Mutating a nanobody against an AlpA family phage regulatory protein

The target is an AlpA family phage regulatory protein from Pseudomonadota, and the sequence shown may be one domain of it. Its site combines helices and loops, offering hydrophobic side chains, charged groups and exposed backbone.

Target sequence: MTTSADKNTFSPEEQFLRAWDVAKLLGISIPTVWRWAREGKLPKPVKISQRITVWKKTEIIPCVEALQAG

Starting binder, a 123-residue nanobody: QVQLQESGGGLVQPGGSLRLSCAASGDTSRVYRYGWYRQAPGHQRELVAVKFSYGGTQYTESVKGRFTISRDNARKMVYLQMNSLKPEDTAVYYCNAATLSRYGGPVHVYDYWGQGTQVTVSS

In silico complex, binder last:
């Protein structure tokens, strides 16, 4: 459903997470969320505007599930 | 727990292509991210490309448009297709697998590494 144009086009049912939400889901601090995104340890976020950056929930939930695997 | 074996490195002329392969074995069920890193003499190991198990890819700026990371989950293989190679791409290339785990506190990323494969780009 995600197009190849850019990150401004989303699925109608797409859910988004702010850094706070990602931090809570993974059990890490907000600064760690940003550092891991910068370091390639998390999927890249999407800029909705100059001031708002979010993650697609569909990309974060698999990381949470990988943590719980085993 | 996760073992990685690279292959496909070698000597190539500028403008040429190489395809690196990485065979993963062991308990790969908790791997959330595979990647390729490289290290040139006198430099720190740097990220080249990553591919998340359920998601997209990321590339360092200097390789965008030239390198492509891909996966074959059935064969537990990770590949790096390197096109339009330049002398500055000369390095040892390392396959990487990362897991997330909790140990006595906050969540940590654990990295597993192969032994590396040399890529040399020269005339």
């Amino acid at each position: 459903m995600t197009t190849s144009a850019d990150k401004n086009t989303f699925s109608p049912e797409e859910q988004f997470l702010r850094a706070w939400d990602v931090a809570k889901l993974l059990g890490i601090s907000i600064p760690t969320v940003w550092r891991w995104a910068r370091e390639g340890k998390l999927p890249k976020p999407v800029k909705i505007s100059q001031r708002i950056t979010v993650w697609k929930k569909t990309e974060i939930i698999p990381c949470v599930e990988a943590l719980q695997a085993g | 727990q996760v073992q990685l074996q690279e292959s496909g490195g070698g000597l190539v002329q500028p403008g040429g292509s190489l395809r690196l392969s990485c065979a993963a074995s062991g308990d790969t069920s908790r791997v959330y991210r595979y990647g390729w890193y490289r290290q040139a003499p006198g430099h720190q190991r740097e990220l080249v490309a990553v591919k998340f198990s359920y998601g997209g890819t990321q590339y360092t700026e200097s390789v965008k448009g030239r390198f492509t990371i891909s996966r074959d989950n059935a064969r537990k293989m990770v590949y790096l297709q390197m096109n339009s190679l330049k002398p500055e791409d000369t390095a040892v290339y390392y396959c990487n697998a990362a897991t997330l785990s909790r140990y006595g506190g906050p969540v940590h990323v654990y990295d597993y590494w192969g032994q590396g494969t040399q890529v040399t780009v020269s005339s």

Numbering runs sequentially along each chain, with no antibody scheme applied. Every structure and outcome here is a computer's prediction, and none is a laboratory measurement. Each mutant is built on the running best, initially the starting binder, and compared with it. All mutations are in the binder's three recognition loops, CDR1, CDR2 and CDR3.

1. What does R30N/Q58D do? In CDR1, R30 rests against target A69 and hydrogen bonds to its backbone. In CDR2, Q58 bonds to the backbone of target L42 and lies against K44. Result: Predicted binding is about the same, and the starting binder stays. The mutant cannot be placed reliably, so it is unclear what the shorter side chains touch.

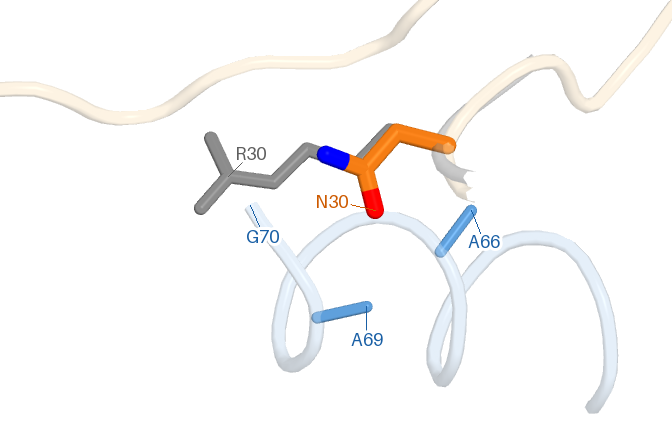
R30N beside target A66, A69 and G70, with the old side chain gray, the new one orange and target residues blue. Throughout, dashed lines are the polar contacts of just the one model drawn; the text counts only contacts that most of the models share.

2. How does F52S/L100V fare? F52 in CDR2 covers target K41, L42 and P43, while L100 in CDR3 sits against target W36, C63 and L67. Result: The mutant is expected to be a weaker binder. Its position is uncertain. Both mutations remove hydrophobic surface, and either could be responsible.

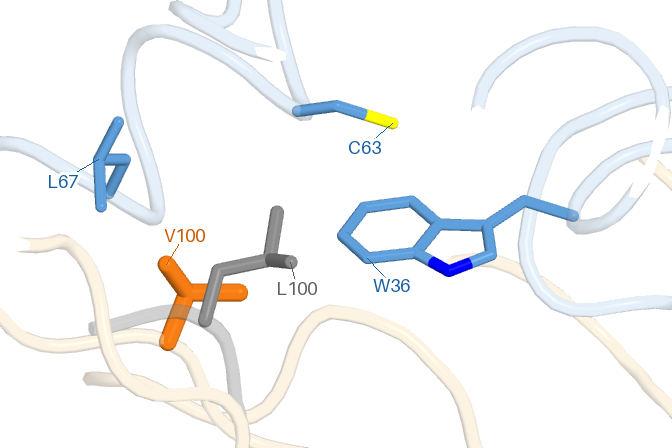
L100V laid onto the earlier design's pose, with target W36, C63 and L67.

3. What follows from V109M? In CDR3, V109 touches target W36 and K41. Result: This mutation is expected to hurt. No dependable binding mode emerges, but a long, flexible methionine may fit this surface less well than compact, branched valine.

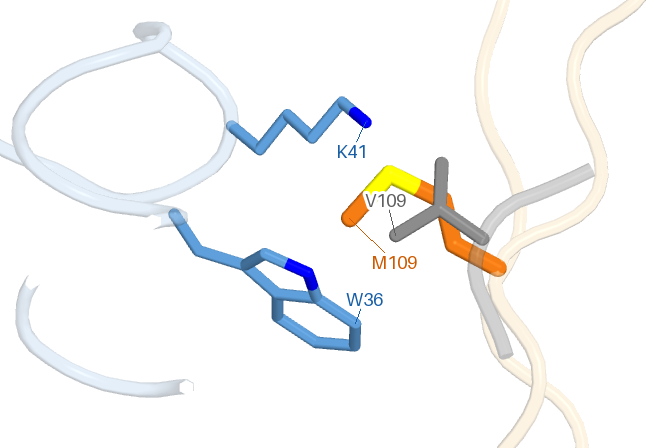
V109M with target W36 and K41.

4. What about F52H/Y54H? These CDR2 rings lie side by side on the target, F52 on K41 through P43 and Y54 on P62. Result: The mutant ranks worse, with an unresolved interface. Histidine is smaller and more polar, so it may cover prolines poorly, though the two mutations cannot be judged separately.

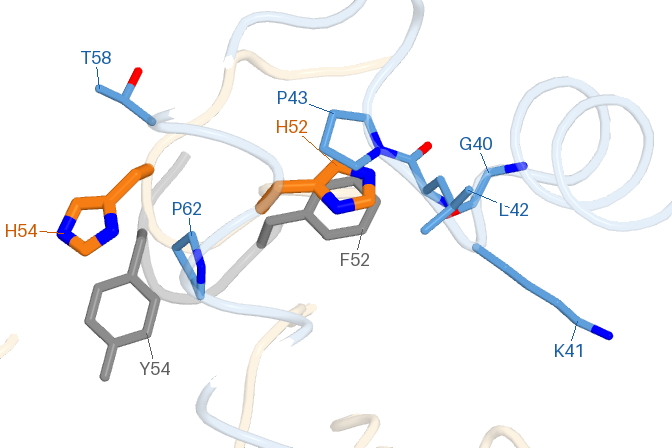
F52H/Y54H with target G40, K41, L42, P43, T58 and P62.

5. How does V50F compare? V50 in CDR2 only grazes target G40. Result: Predicted binding is weaker. The mutant's placement is unreliable, so it is only a guess that the large ring crowds the target or neighboring binder residues.

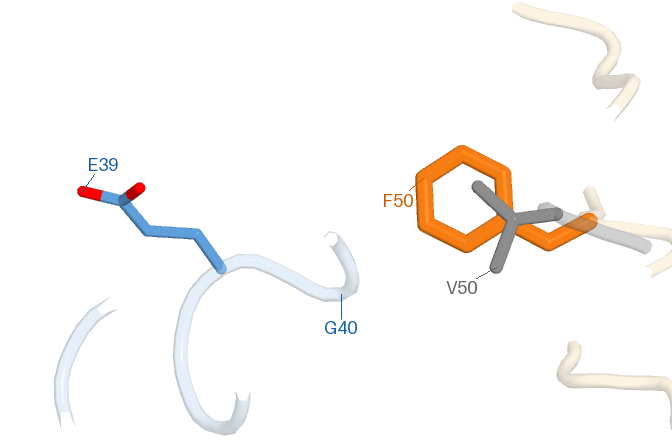
V50F with target E39 and G40.

6. What does R102Y/P106R change? In CDR3, R102 brushes target L26 and L67, and P106 brushes target G27. Result: The mutant is predicted to bind worse and has no clear orientation. Such light contacts explain little, although losing proline's rigidity might alter the loop's shape.

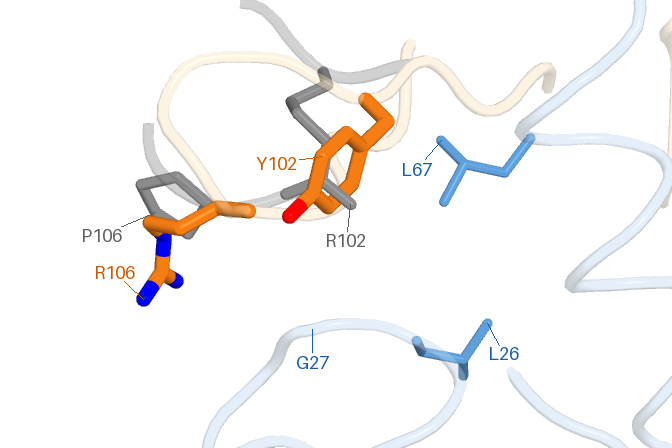
R102Y/P106R laid onto the earlier design's pose, with target L26, G27 and L67.

7. Where does L100H/R102K rank? L100 meets the target's hydrophobic W36, C63 and L67, whereas R102 just reaches target L26 and L67. Result: It ranks worse, and its contacts are uncertain. Lysine preserves the charge, making a polar ring on the hydrophobic patch the likelier cause, but this pair cannot settle that.

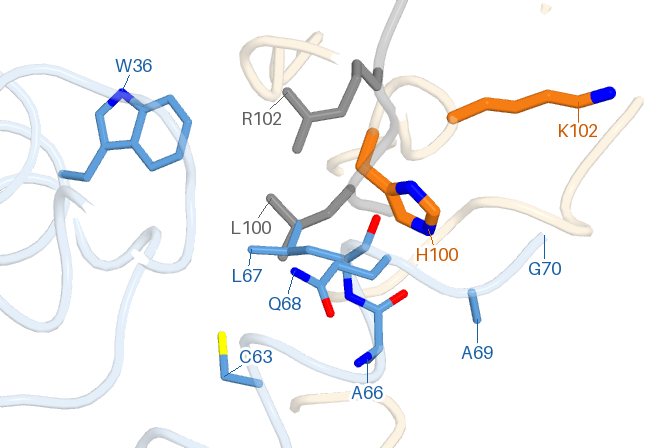
L100H/R102K with target W36, C63, A66, L67, Q68, A69 and G70.

8. What happens with Y32F/F52Y? Y32 in CDR1 touches target K41 and C63 and hydrogen bonds to the K41 backbone. F52 lies along target K41 through P43. Result: The pair is expected to hurt, and no trustworthy complex emerges. Position 32 loses its hydrogen-bonding hydroxyl while position 52 gains one, and either could matter.

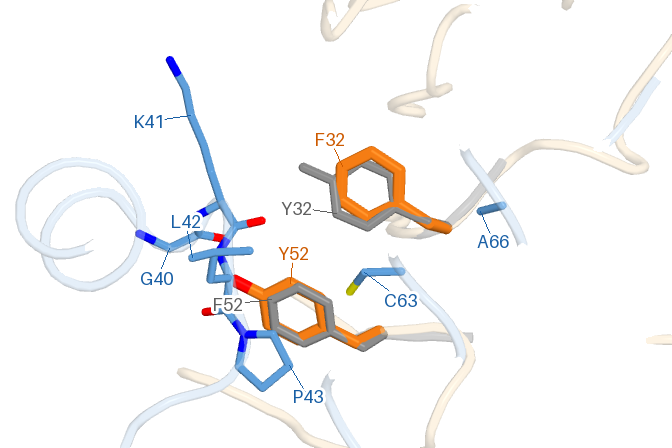
Y32F/F52Y laid onto the earlier design's pose, with target G40, K41, L42, P43, C63 and A66.

9. What is the effect of G56S/S101H? G56 in CDR2 has no consistent target contact, and S101 in CDR3 grazes target L67. Result: The mutant is expected to be a stronger binder and becomes the running best. S56 lightly touches target P43 and E59, H101 still grazes L67, and binder R102 gains a hydrogen bond to the backbone of target L26. The loops may settle more favorably, but neither mutation can be credited alone.

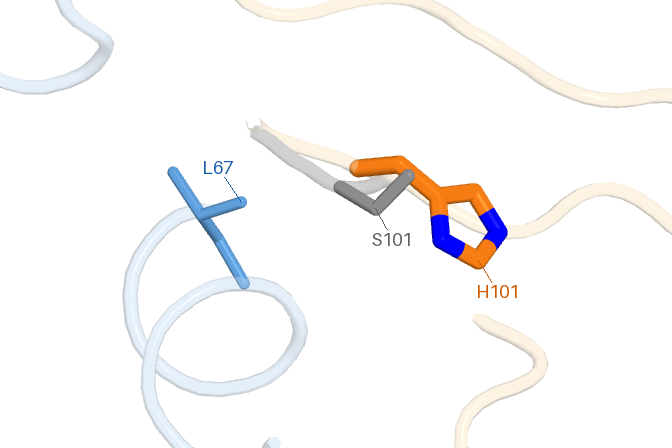
S101H with target L67.

10. What does F52Y do by itself? The phenylalanine lies across target K41, L42 and P43. Result: The mutant ranks far worse and cannot be positioned with confidence. Only a hydroxyl is added, suggesting that this spot lacks either room or a bonding partner for it.

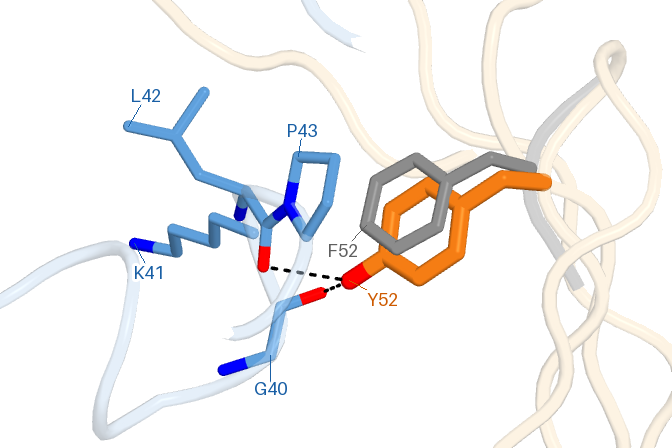
F52Y with target G40, K41, L42 and P43.

11. How does H108Y/V109I fare? In CDR3, H108 skims target W36, while V109 sits against target W36 and K41. Result: Predicted binding is stronger, and both mutations join the running best. I109 keeps valine's partners, Y108 has no lasting target contact, and binder R33 loses its hydrogen bond to the backbone of target G40. Isoleucine's extra carbon may fill the space better, though an indirect contribution from Y108 remains possible.

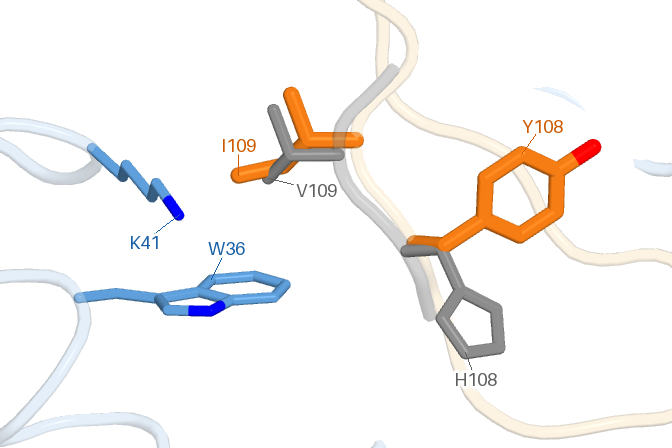
H108Y/V109I with target W36 and K41.

12. What comes of V107I? In the running best, V107 in CDR3 nestles against target I28 and L67. Result: The mutant is predicted to bind far worse. Its interface is undetermined, but the space here may be too tight for another carbon.

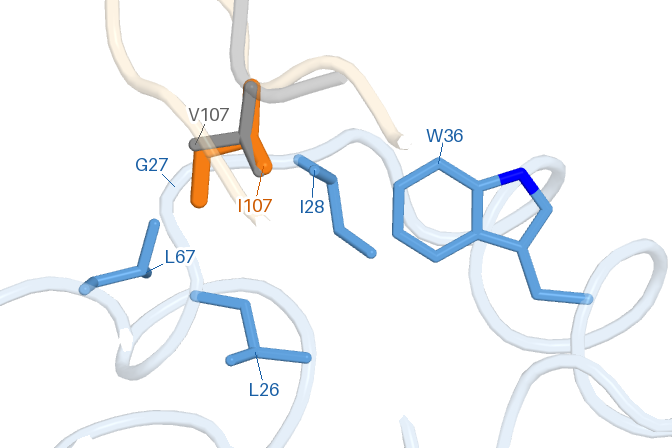
V107I with target L26, G27, I28, W36 and L67.

13. What does L100H do alone? The leucine rests on target W36, C63 and L67. Result: Predicted binding is much weaker, with no reliable arrangement of the chains. Together with mutants 2 and 7, this suggests that the patch needs a nonpolar side chain of leucine's reach.

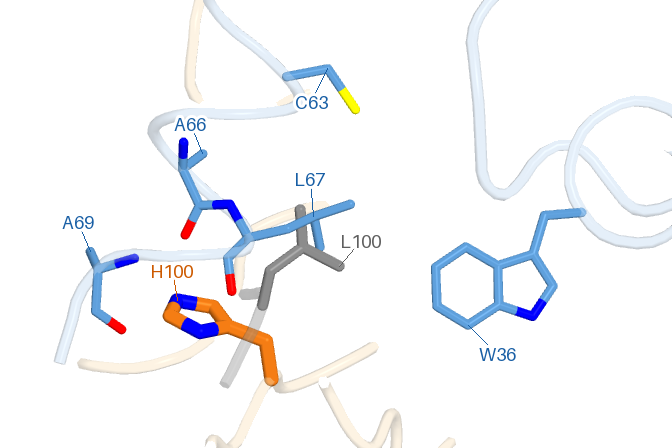
L100H with target W36, C63, A66, L67 and A69.

14. How does R33Q/S56D compare? R33 in CDR1 lies against target K41, and S56 just reaches target E59. Result: The pair is expected to hurt greatly, and the mutant's placement is unclear. Aspartate might repel E59, or glutamine might miss arginine's long contact with K41.

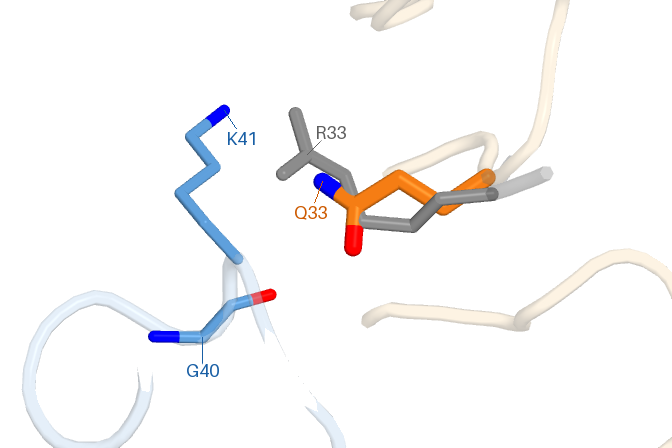
R33Q with target G40 and K41.

15. What about R33Y/F52L? Both original residues touch target K41, and F52 extends over target L42 and P43. Result: The mutant is expected to be a much weaker binder. No convincing complex appears. Leucine lacks phenylalanine's flat face and tyrosine lacks arginine's flexibility, so either may fit this target loop poorly.

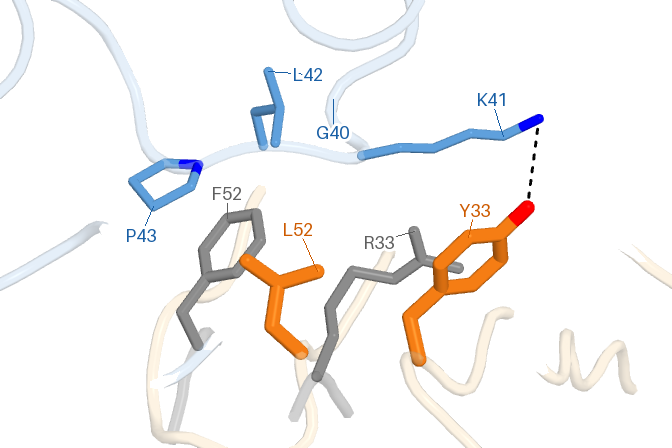
R33Y/F52L with target G40, K41, L42 and P43.

16. What follows from I109L? The isoleucine sits against target W36 and K41. Result: The mutant ranks far worse. L109 touches the same residues, and binder R33 even regains its bond to the backbone of target G40, so the contacts do not explain the drop. Branching close to the backbone, which valine and isoleucine share but leucine and methionine lack, may matter.

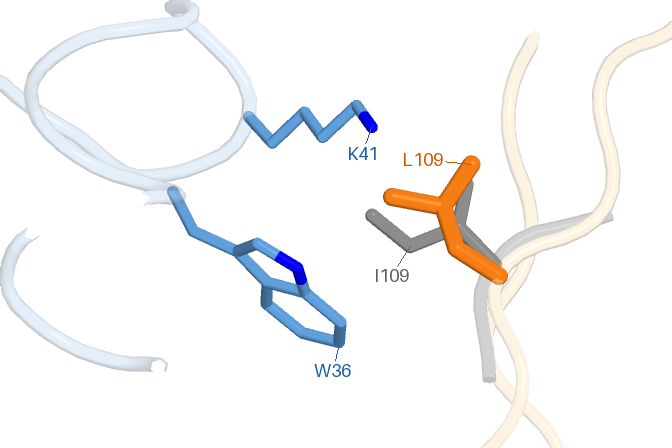
I109L with target W36 and K41.

17. What does I109E do? The isoleucine's neighbors are the target's aromatic W36 and positively charged K41. Result: The mutant is predicted to bind much worse. E109 keeps both contacts and forms a salt bridge with K41, while binder V107 gains contact with target G27. The bridge may not repay the cost of stripping water from a charge beside W36, and glutamate also lacks isoleucine's branching.

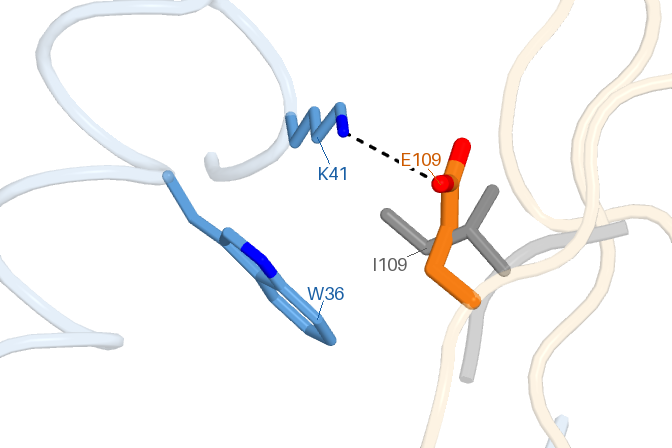
I109E with target W36 and K41.

18. Where does F52I/Y54K rank? F52 covers target K41 through P43, and Y54 leans on target P62. Result: It ranks far worse, and its contacts cannot be read reliably. Both aromatic faces are gone, plausibly leaving the target's prolines poorly covered, though the cost of each is unknown.

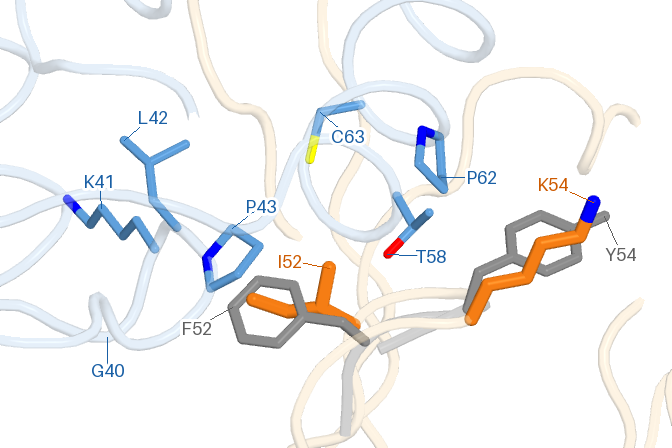
F52I/Y54K with target G40, K41, L42, P43, T58, P62 and C63.

19. What happens with V107T? The valine touches target I28 and L67. Result: Predicted binding is far stronger, and the mutant becomes the running best. T107 still touches target L67, hydrogen bonds to the backbone of target L26, and pairs its own backbone with that of target G27. Threonine is about valine's size, so it probably fits where isoleucine does not, while its hydroxyl helps anchor CDR3.

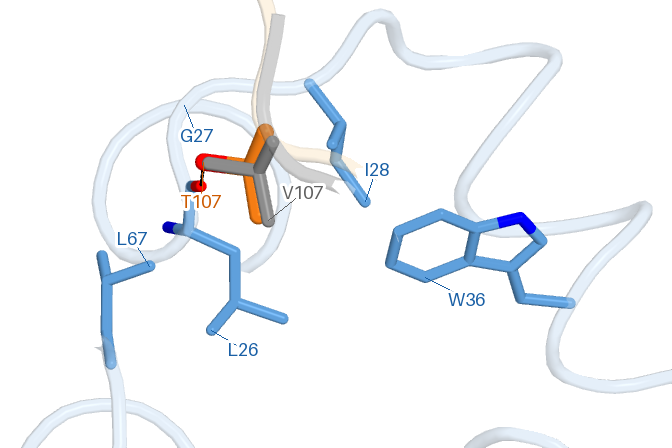
V107T with target L26, G27, I28, W36 and L67.

The best design overall carries G56S/S101H/V107T/H108Y/V109I. It ranks far better than the starting binder, and its interface is predicted with confidence.

Final sequence: QVQLQESGGGLVQPGGSLRLSCAASGDTSRVYRYGWYRQAPGHQRELVAVKFSYGSTQYTESVKGRFTISRDNARKMVYLQMNSLKPEDTAVYYCNAATLHRYGGPTYIYDYWGQGTQVTVSS

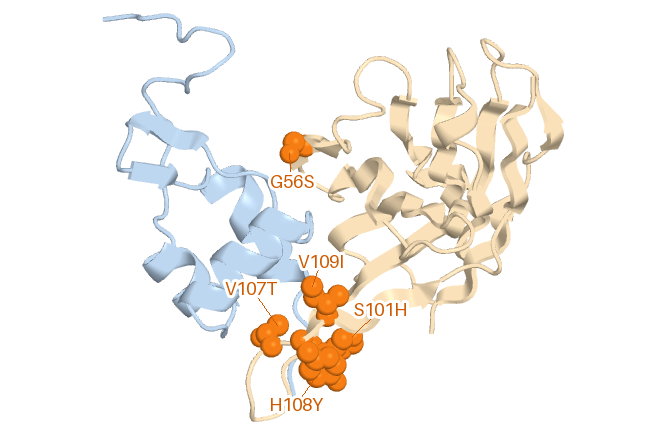
The whole final complex, with the target pale blue, the binder pale orange and side chains that differ from the start as orange spheres.

What does this target want from a binder? On its hydrophobic patch, the predictions favor leucine at binder position 100, against target W36, C63 and L67, and isoleucine or valine at 109, against target W36 and K41. At 107 they favor threonine, small and able to bond to the target's backbone. Along target K41 through P43, they favor phenylalanine at binder position 52. Binder Y54 on target P62, R33 on target K41, and Y32 bonded to the K41 backbone also look worth keeping, though none is tested alone.

Target backbone supplies further anchors in the final model. Binder Q58 bonds to target L42, and the backbone of binder L100 and R102 pairs with the target's tail, both at Q68 and R102 also at G70. Binder R30, H101 and Y103 lie against that tail.

The predictions argue against phenylalanine at binder position 50, tyrosine at 52, histidine at 100, isoleucine at 107, and methionine, leucine or glutamate at 109. They appear to favor close fit, since an added salt bridge or a restored hydrogen bond can accompany a large loss in predicted binding.